The target was a DUF4189 domain-containing protein from Mycobacterium sp. NBC_00419.

Target sequence: MHRIVAAKFGAPASVVMMWSVAPPFAHASPEDPYGNDWVAMAVAPTAPGTPMSYGLAGTQEEAVGIAMDLCTKGSAGHPCYVVSTIEYGCVAAAINERTGAFTGGRGPDETSAIQEAADRRLLDADPEGFNVAGVQCSIPLTPPQ

Starting minibinder sequence: MRRKPLREFLITVETKGLTSEVFRDIEELVYAGVPDLKNVRLGFAARRIRDPDNPNTFEVEVDVYDADYRLR

Structure prediction before any mutation:
Amino acid sequence: MHRIVAAKFGAPASVVMMWSVAPPFAHASPEDPYGNDWVAMAVAPTAPGTPMSYGLAGTQEEAVGIAMDLCTKGSAGHPCYVVSTIEYGCVAAAINERTGAFTGGRGPDETSAIQEAADRRLLDADPEGFNVAGVQCSIPLTPPQ
Amino acid sequence: MRRKPLREFLITVETKGLTSEVFRDIEELVYAGVPDLKNVRLGFAARRIRDPDNPNTFEVEVDVYDADYRLR
Repeated sequence: MHRIVAAKFGAPASVVMMWSVAPPFAHASPEDPYGNDWVAMAVAPTAPGTPMSYGLAGTQEEAVGIAMDLCTKGSAGHPCYVVSTIEYGCVAAAINERTGAFTGGRGPDETSAIQEAADRRLLDADPEGFNVAGVQCSIPLTPPQ
Repeated sequence: MRRKPLREFLITVETKGLTSEVFRDIEELVYAGVPDLKNVRLGFAARRIRDPDNPNTFEVEVDVYDADYRLR
């Protein structure tokens, strides 16, 4: 369960007001031909607020580049790490915010990505300190046609 | 930063976890805000806001990039 509290539009040349008026948003959904077949996730596990970043792009290199650029921008000088990448699927991370340890997971769906990240934490000295930090998926989730 | 995004959004969300459903809702707001843009790439940067009154609050920046920047 979640609630969007505020949205600000920081475009330098214009301000665009967003509101939900009708369900046509579903028709402009992830099936549009954007070609964001790859998703990458990066994390700065020691930075305040535990920044997590994601890139959605048509190649692995672009997705990783976006994720790492955003992580570096938000990490206040703390190191950033690529957690996981996938073409047509989901990525997830589990992070121990007390120690800064992290694991990554990936799979064809959200559940399998989470399970891999969670399973990998069991190799750590403090597995009970980990929480699943975030999950993101490619758009589209499966190859077209 | 190597490239400037075409648009930036800053969204505050209350949630126990940044699931794909949260990101999907954020994406719908972004698409509504840029209905004429096509062939874009997306970047998300999320961090938890340290607020003892609202511990499940995240700030999410969404950057929209031109997909054609790789073709140069």

Every structure and effect on binding described here came from computation rather than experiment.

## Mutant 1: V13A

The starting design served as the first baseline. V13A shortened Val13, which lay in the binder's first strand against the target's His2 and Ile4. Predicted binding was essentially unaffected, and the edit was not kept.

Ala13 only grazed the target's Arg3, Ile4 and Val5, while the binder's Ile11 picked up contact with target Ile4. That nearby hydrophobic side chain may have made up for the trimmed valine.

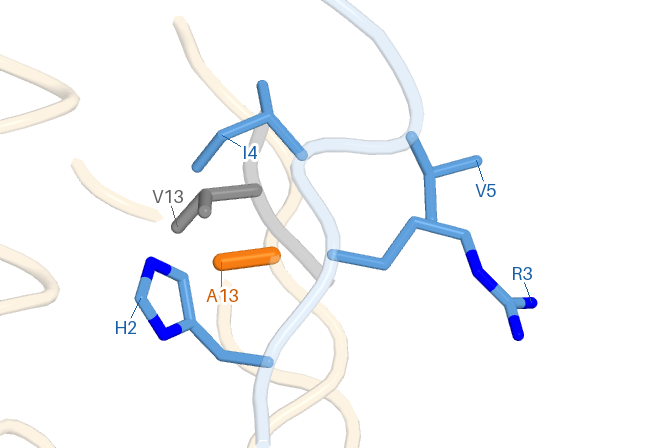
V13A is shown with the old side chain in gray, the new one in orange, and target His2, Arg3, Ile4 and Val5 in blue. Throughout, dashed lines are the polar contacts of just the one model drawn; the description keeps to bonds found in a majority of the models.

## Mutant 2: L42P+R48E

Both edits fell in the binder's second strand. Leu42 and Arg48 rested against target Leu56 and Gly49, respectively, and formed backbone hydrogen bonds with them. Arg48 also made a salt bridge to target Glu97. Carrying L42P+R48E, the binder was predicted to be far weaker than the baseline.

Backbone bonding persisted at both positions, but the Glu97 bridge disappeared. Proline lacks an amide hydrogen and fits strands poorly, while glutamate brings a negative charge toward an acidic partner. Either could have caused the damage.

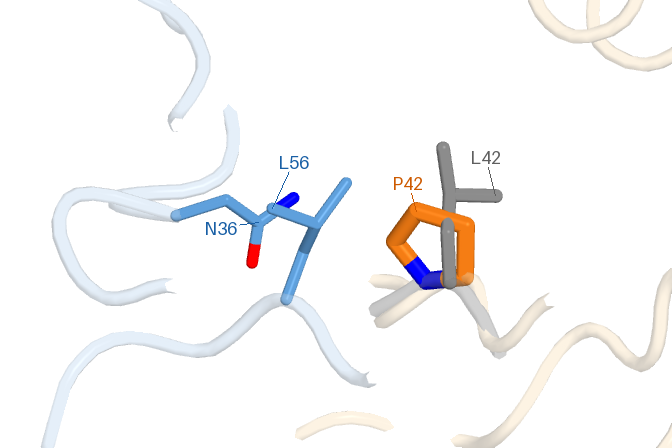
L42P is shown with target Asn36 and Leu56.

## Mutant 3: F23L+D25G

These edits changed the binder's helix, where Phe23 nestled against target Tyr54, Val135 and Gln136, and Asp25 hydrogen-bonded to target His2. Together they lowered predicted affinity.

Leu23 still reached Tyr54 and Gln136 but not Val135, and Gly25 had no lasting contact. The binder shifted, and its Leu18 lost a backbone bond to target Val135. Reduced packing, the missing His2 bond and glycine's tendency to loosen helices were all plausible contributors.

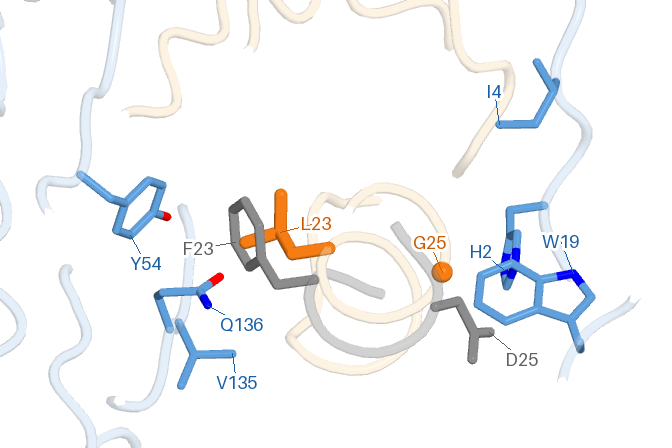
F23L+D25G is shown with target His2, Ile4, Trp19, Tyr54, Val135 and Gln136.

## Mutant 4: F23M+V30F

This pair replaced the binder's Phe23 ring, beside target Tyr54, Val135 and Gln136, and enlarged Val30, a helix residue without a regular target partner. With both edits in place, the binder was expected to bind worse than the baseline.

Met23 merely brushed the ring's former partners, and the bond from binder Leu18 to target Val135 was again lost. Phe30 reached target Trp19. A flexible methionine may have filled the site less well than a flat ring, although its effect could not be separated from that of V30F.

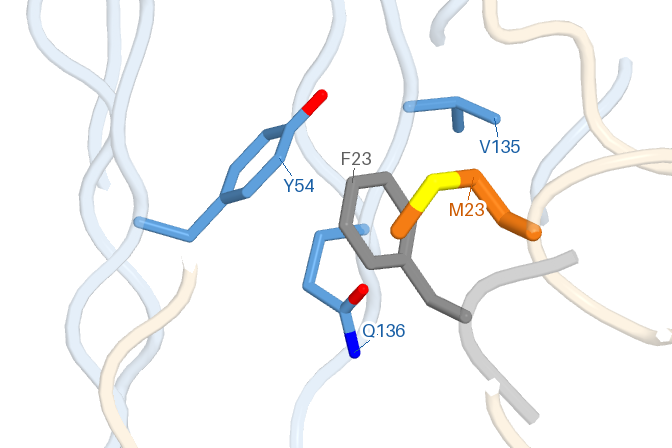
F23M is shown with target Tyr54, Val135 and Gln136.

## Mutant 5: L10D+G33E

These edits introduced two acidic residues. Leu10, in the binder's first strand, shared a backbone hydrogen bond with target Lys8, while Gly33, in its helix, had no consistent contact. Against the target, the L10D+G33E form performed better in the predictions and became the baseline.

Neither new residue held a steady contact in this model, so the contacts did not explain the gain. Replacing glycine may have stabilized the helix, but neither edit was tested alone.

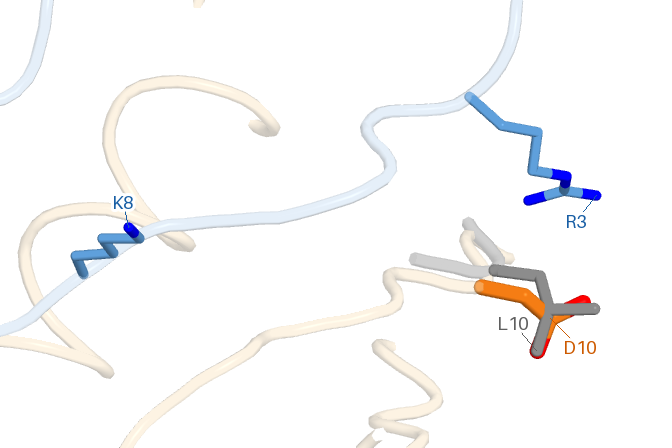
L10D is shown with target Arg3 and Lys8.

## Mutant 6: A45L

A45L enlarged a residue in the binder's second strand that had only skimmed target Met52, Ser53 and Leu70. The binder was now predicted to bind more readily, and A45L joined L10D+G33E in the baseline.

Leu45 settled against Leu70 and Gly74 on a target helix. Glycine has no side chain and can leave a hollow on a helix surface. Leucine probably filled space there that alanine could not reach, burying more nonpolar surface.

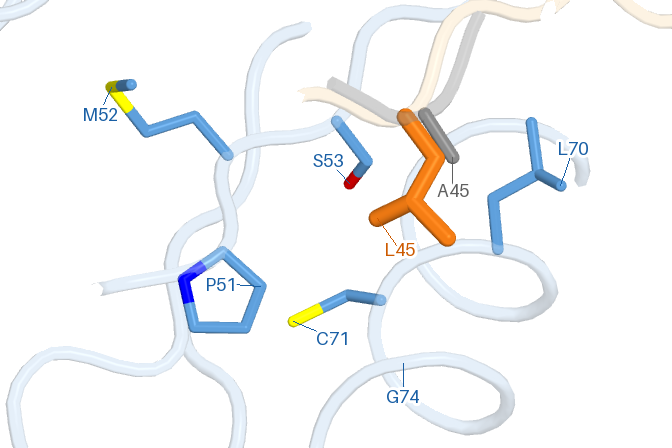
A45L is shown with target residues including Met52, Ser53, Leu70 and Gly74.

## Mutant 7: F9R+F44W

The binder's first-strand Phe9 leaned on the target's own Phe9. Its second-strand Phe44 touched target Tyr54 and Leu56 and bonded to the Tyr54 backbone. With F9R+F44W, predicted binding suffered badly.

Both replacements retained these partners, although binder Glu27 lost its hydrogen bond to target Gln136. The contacts gave little explanation for so large a drop. Arginine may have been a poor match for an aromatic partner, or tryptophan too bulky for its site.

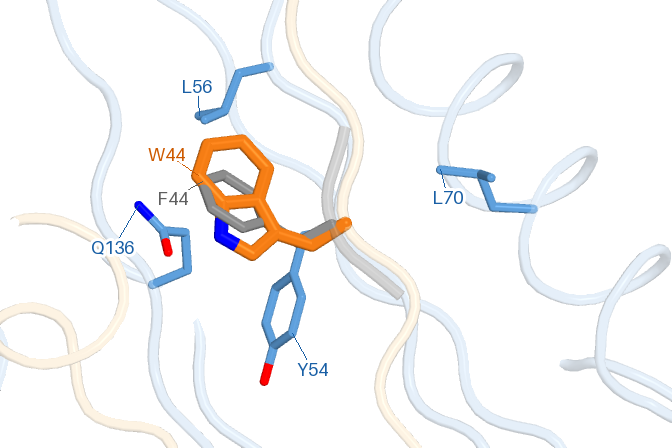
F44W is shown with target Tyr54, Leu56, Leu70 and Gln136.

## Mutant 8: A46V

Ala46, in the binder's second strand, was hydrogen-bonded backbone to backbone with target Met52. Carrying A46V, the binder was predicted to be about as strong as the baseline, which stayed in place.

Val46 preserved the bond and added no contact. Valine generally suits strands, but an interaction made through the backbone apparently gained nothing from the larger side chain.

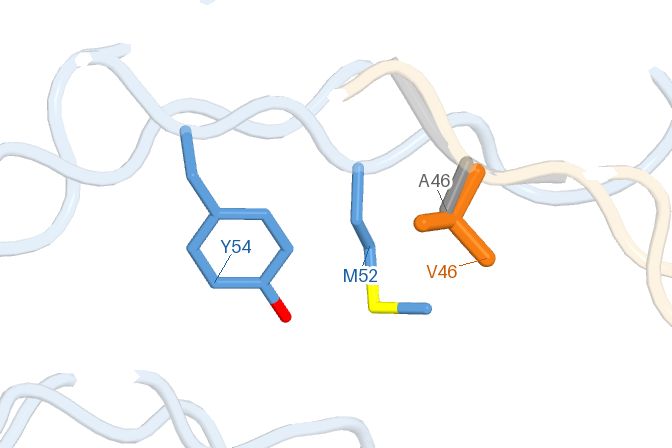
A46V is shown with target Met52 and Tyr54.

## Mutant 9: L18M+E21D

Leu18, in a binder loop, made a backbone bond with target Val135, while Glu21, in the binder's helix, lay against target His2. L18M+E21D left predicted affinity about unchanged and was not carried forward.

Both interactions survived, and Met18 additionally reached target Met52. Each edit preserved the character of its residue, one hydrophobic and the other acidic, which may be why the pair was tolerated.

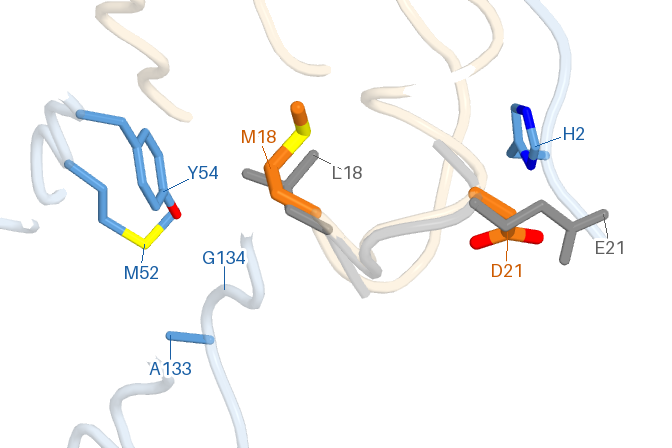
L18M+E21D is shown with target His2, Met52, Tyr54, Ala133 and Gly134.

## Mutant 10: L29F

This edit put a ring in place of Leu29, which reached from the binder's helix to target Ile4. With L29F, the binder was expected to bind much the same, so the baseline kept leucine.

Phe29 met target Ala7 and Phe9 instead of Ile4, and binder Asp68 gained contact with target Tyr34. Exchanging one hydrophobic patch for another seemed to be an even trade.

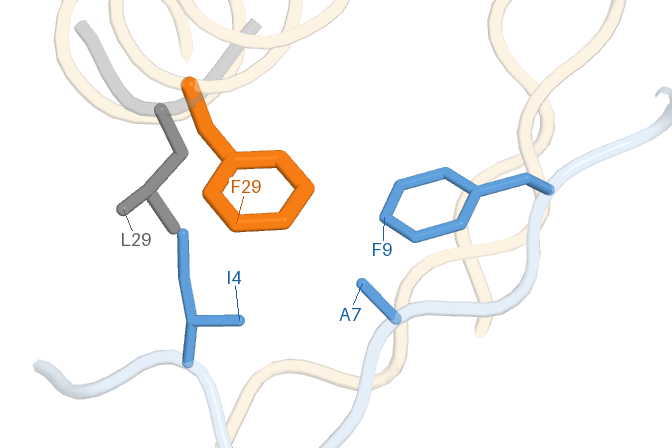
L29F is shown with target Ile4, Ala7 and Phe9.

## Mutant 11: F23P

This time the binder's Phe23, which sat against target Tyr54, Val135 and Gln136, was changed alone. The F23P form performed far worse than the baseline in the predictions.

Pro23 made no stable contact. The binder shifted, and its Thr12 lost backbone bonds to target Val5 and Ala6, showing how a helix edit could disturb a strand elsewhere. Proline removed the aromatic surface and probably also distorted the helix, so the loss could not be assigned to the missing ring alone.

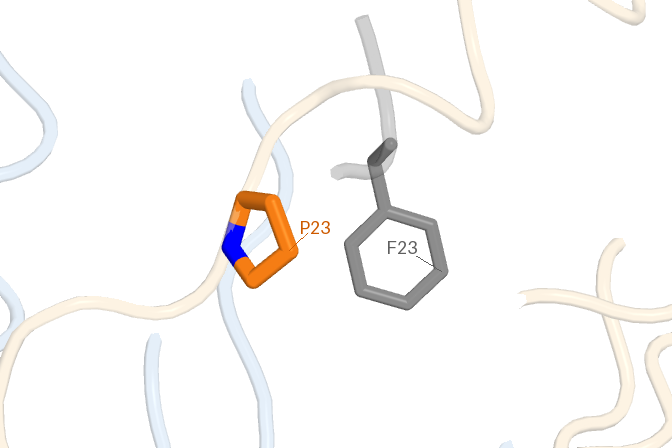
F23P is shown with the old binder laid onto the new pose and no target residue near enough to draw.

## Mutant 12: D25H

D25H replaced the aspartate in the binder's helix that hydrogen-bonded to target His2. The modelled binder bound about as before, and the edit was set aside.

His25 maintained a bond to His2 and also touched target Ile4. Histidine can donate or accept hydrogen bonds, and its adequacy here suggested that a negative charge was unnecessary.

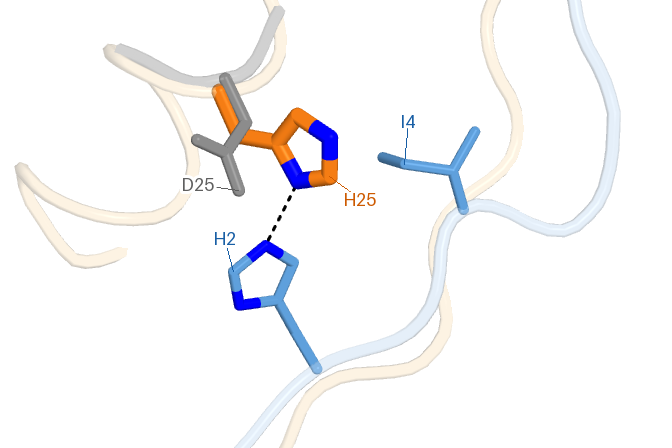
D25H is shown with target His2 and Ile4.

## Mutant 13: D63K

This edit reversed the charge of Asp63, in the binder's third strand, which had only glancing contact with target Leu70. Predicted binding was largely unaffected, and the baseline stood.

Lys63 lay more fully against Leu70, presumably through its long hydrocarbon stem. That contact may have been too minor to matter, or offset by the positive charge of nearby target Lys73.

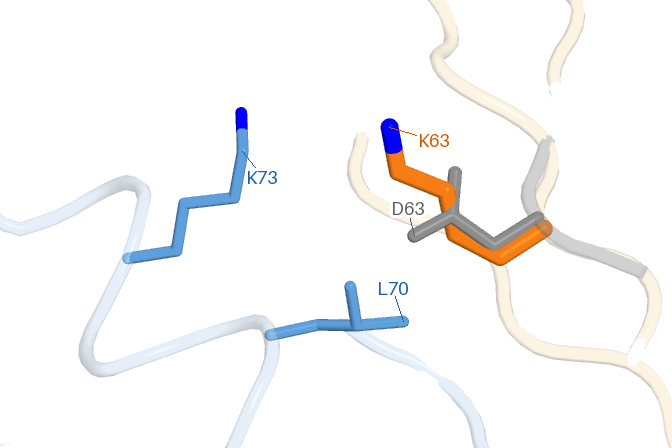
D63K is shown with target Leu70 and Lys73.

## Mutant 14: E27K

E27K reversed a charge in the binder's helix, where Glu27 hydrogen-bonded to target Gln136. Carrying it, the binder was predicted to be stronger, and the baseline became L10D+E27K+G33E+A45L.

Lys27 also bonded to Gln136, whose amide can partner either a donor or an acceptor. Binder Leu37, Phe44 and Arg47 gained contact with target Pro33, Gln136 and Pro51, respectively. Meanwhile, binder Arg41 lost hydrogen bonds to target Tyr34 and Asn36, and binder Leu42 lost its packing against target Leu56. The benefit may have come from this resettling or from a better charge balance.

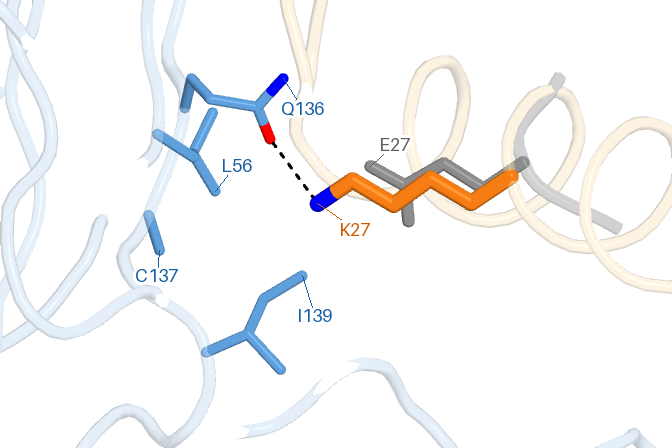
E27K is shown with target Leu56, Gln136, Cys137 and Ile139.

## Mutant 15: R41K

In this baseline, Arg41 in the binder's second strand rested on target Ala57. R41K exchanged one positive side chain for another. It lowered predicted affinity.

Lys41 kept Ala57, reached target Ile66 and formed a salt bridge with target Glu62. Elsewhere, however, binder Leu37 and Arg47 lost target Pro33 and Pro51, and binder Arg48 lost its bridge to target Glu97. Those losses may have outweighed the local gains, which is a reason to inspect the whole interface even after a conservative edit.

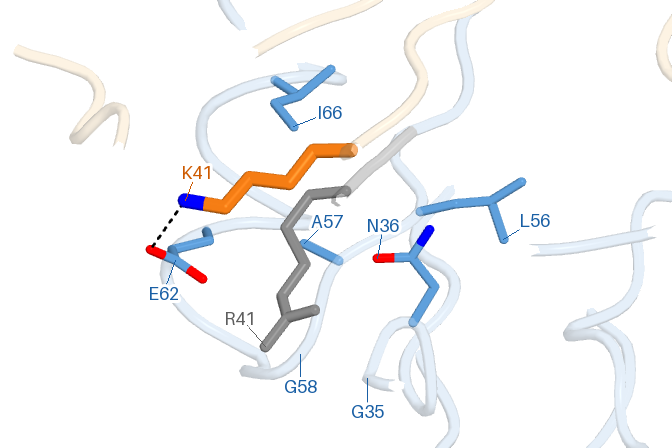
R41K is shown with target residues including Asn36, Ala57, Glu62 and Ile66.

## Mutant 16: L42R

This edit placed a charge at Leu42, the binder's second-strand residue that paired with the backbone of target Leu56. With L42R in place, the binder was expected to bind far worse than the baseline.

Arg42 kept the pairing, added a hydrogen bond to the Leu56 backbone and bridged to target Glu62. But the binder moved, and its Ile11 and Val13 lost target Ala7 and His2. Accommodating the long, charged side chain probably compromised the fit of the first strand.

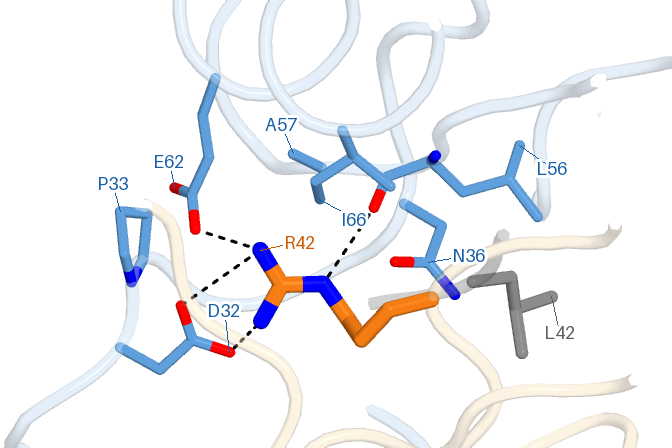
L42R is shown with target residues including Asp32, Asn36, Leu56 and Glu62.

## Mutant 17: F44L

F44L shrank the binder's second-strand Phe44, which now touched target Tyr54, Leu56 and Gln136. The F44L form performed on a par with the baseline in the predictions and was not adopted.

Leu44 retained Tyr54, including the backbone bond, and Gln136. It lost Leu56, which binder Leu42 covered instead. That compensation may explain why an aromatic ring was dispensable here.

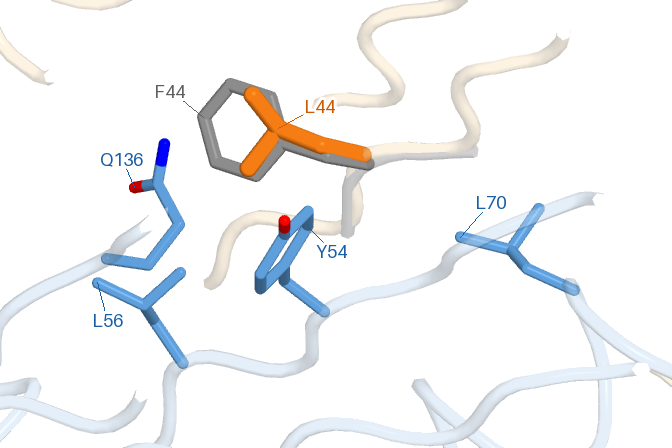
F44L is shown with target Tyr54, Leu56, Leu70 and Gln136.

## Mutant 18: V22T

V22T swapped a methyl group for a hydroxyl on Val22, which sat in the binder's helix against target His2. The binder was predicted to bind much as before, so valine stayed.

The similarly shaped Thr22 kept that contact and added a hydrogen bond to His2. The new bond may only have repaid the cost of taking the hydroxyl out of water.

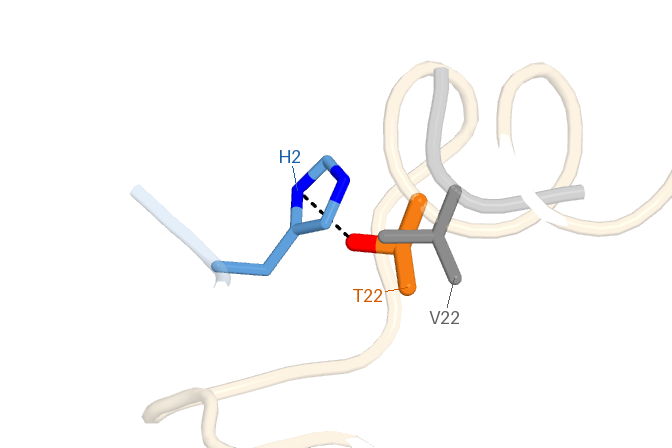
V22T is shown with target His2.

## The resulting design

The best design overall carried L10D+E27K+G33E+A45L. It was predicted to bind far better than the starting design, and its interface was modelled with confidence.

Final sequence: MRRKPLREFDITVETKGLTSEVFRDIKELVYAEVPDLKNVRLGFLARRIRDPDNPNTFEVEVDVYDADYRLR

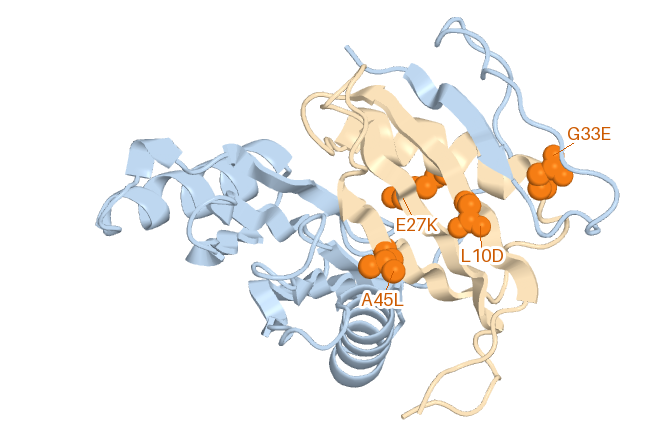
The whole final complex is shown with the target in pale blue, the binder in pale orange and the side chains of L10D+E27K+G33E+A45L as orange spheres.

## What this target wants from a binder

The predictions favored a binder that paired two strands with the target's backbone. Binder Asp10, Thr12 and Glu14 ran along target Arg3 to Lys8, with Asp10 making its backbone bond in the final model. Binder Leu42, Phe44, Ala46 and Arg48 ran along target Gly49 to Leu56.

On the second strand, the favored side chains were leucine over alanine at 45, reaching target Leu70 and Gly74, arginine over lysine at 41, leucine at 42, and phenylalanine or leucine at 44. The salt bridge from binder Arg48 to target Glu97 looked worth preserving, although no mutant isolated it.

On the binder's helix, the predictions favored phenylalanine at 23, against target Tyr54, Val135 and Gln136, and lysine over glutamate at 27. Position 25 accepted aspartate or histidine as a hydrogen-bond partner for target His2. L10D+G33E helped as a pair for unclear reasons, while modest edits at binder positions 13, 22, 29 and 46 made little difference.

The predictions argued most strongly against proline at 23, arginine at 42, and the pairs L42P+R48E and F9R+F44W. They favored keeping the existing strand pairing and hydrophobic fit over adding salt bridges that disturbed the rest of the interface.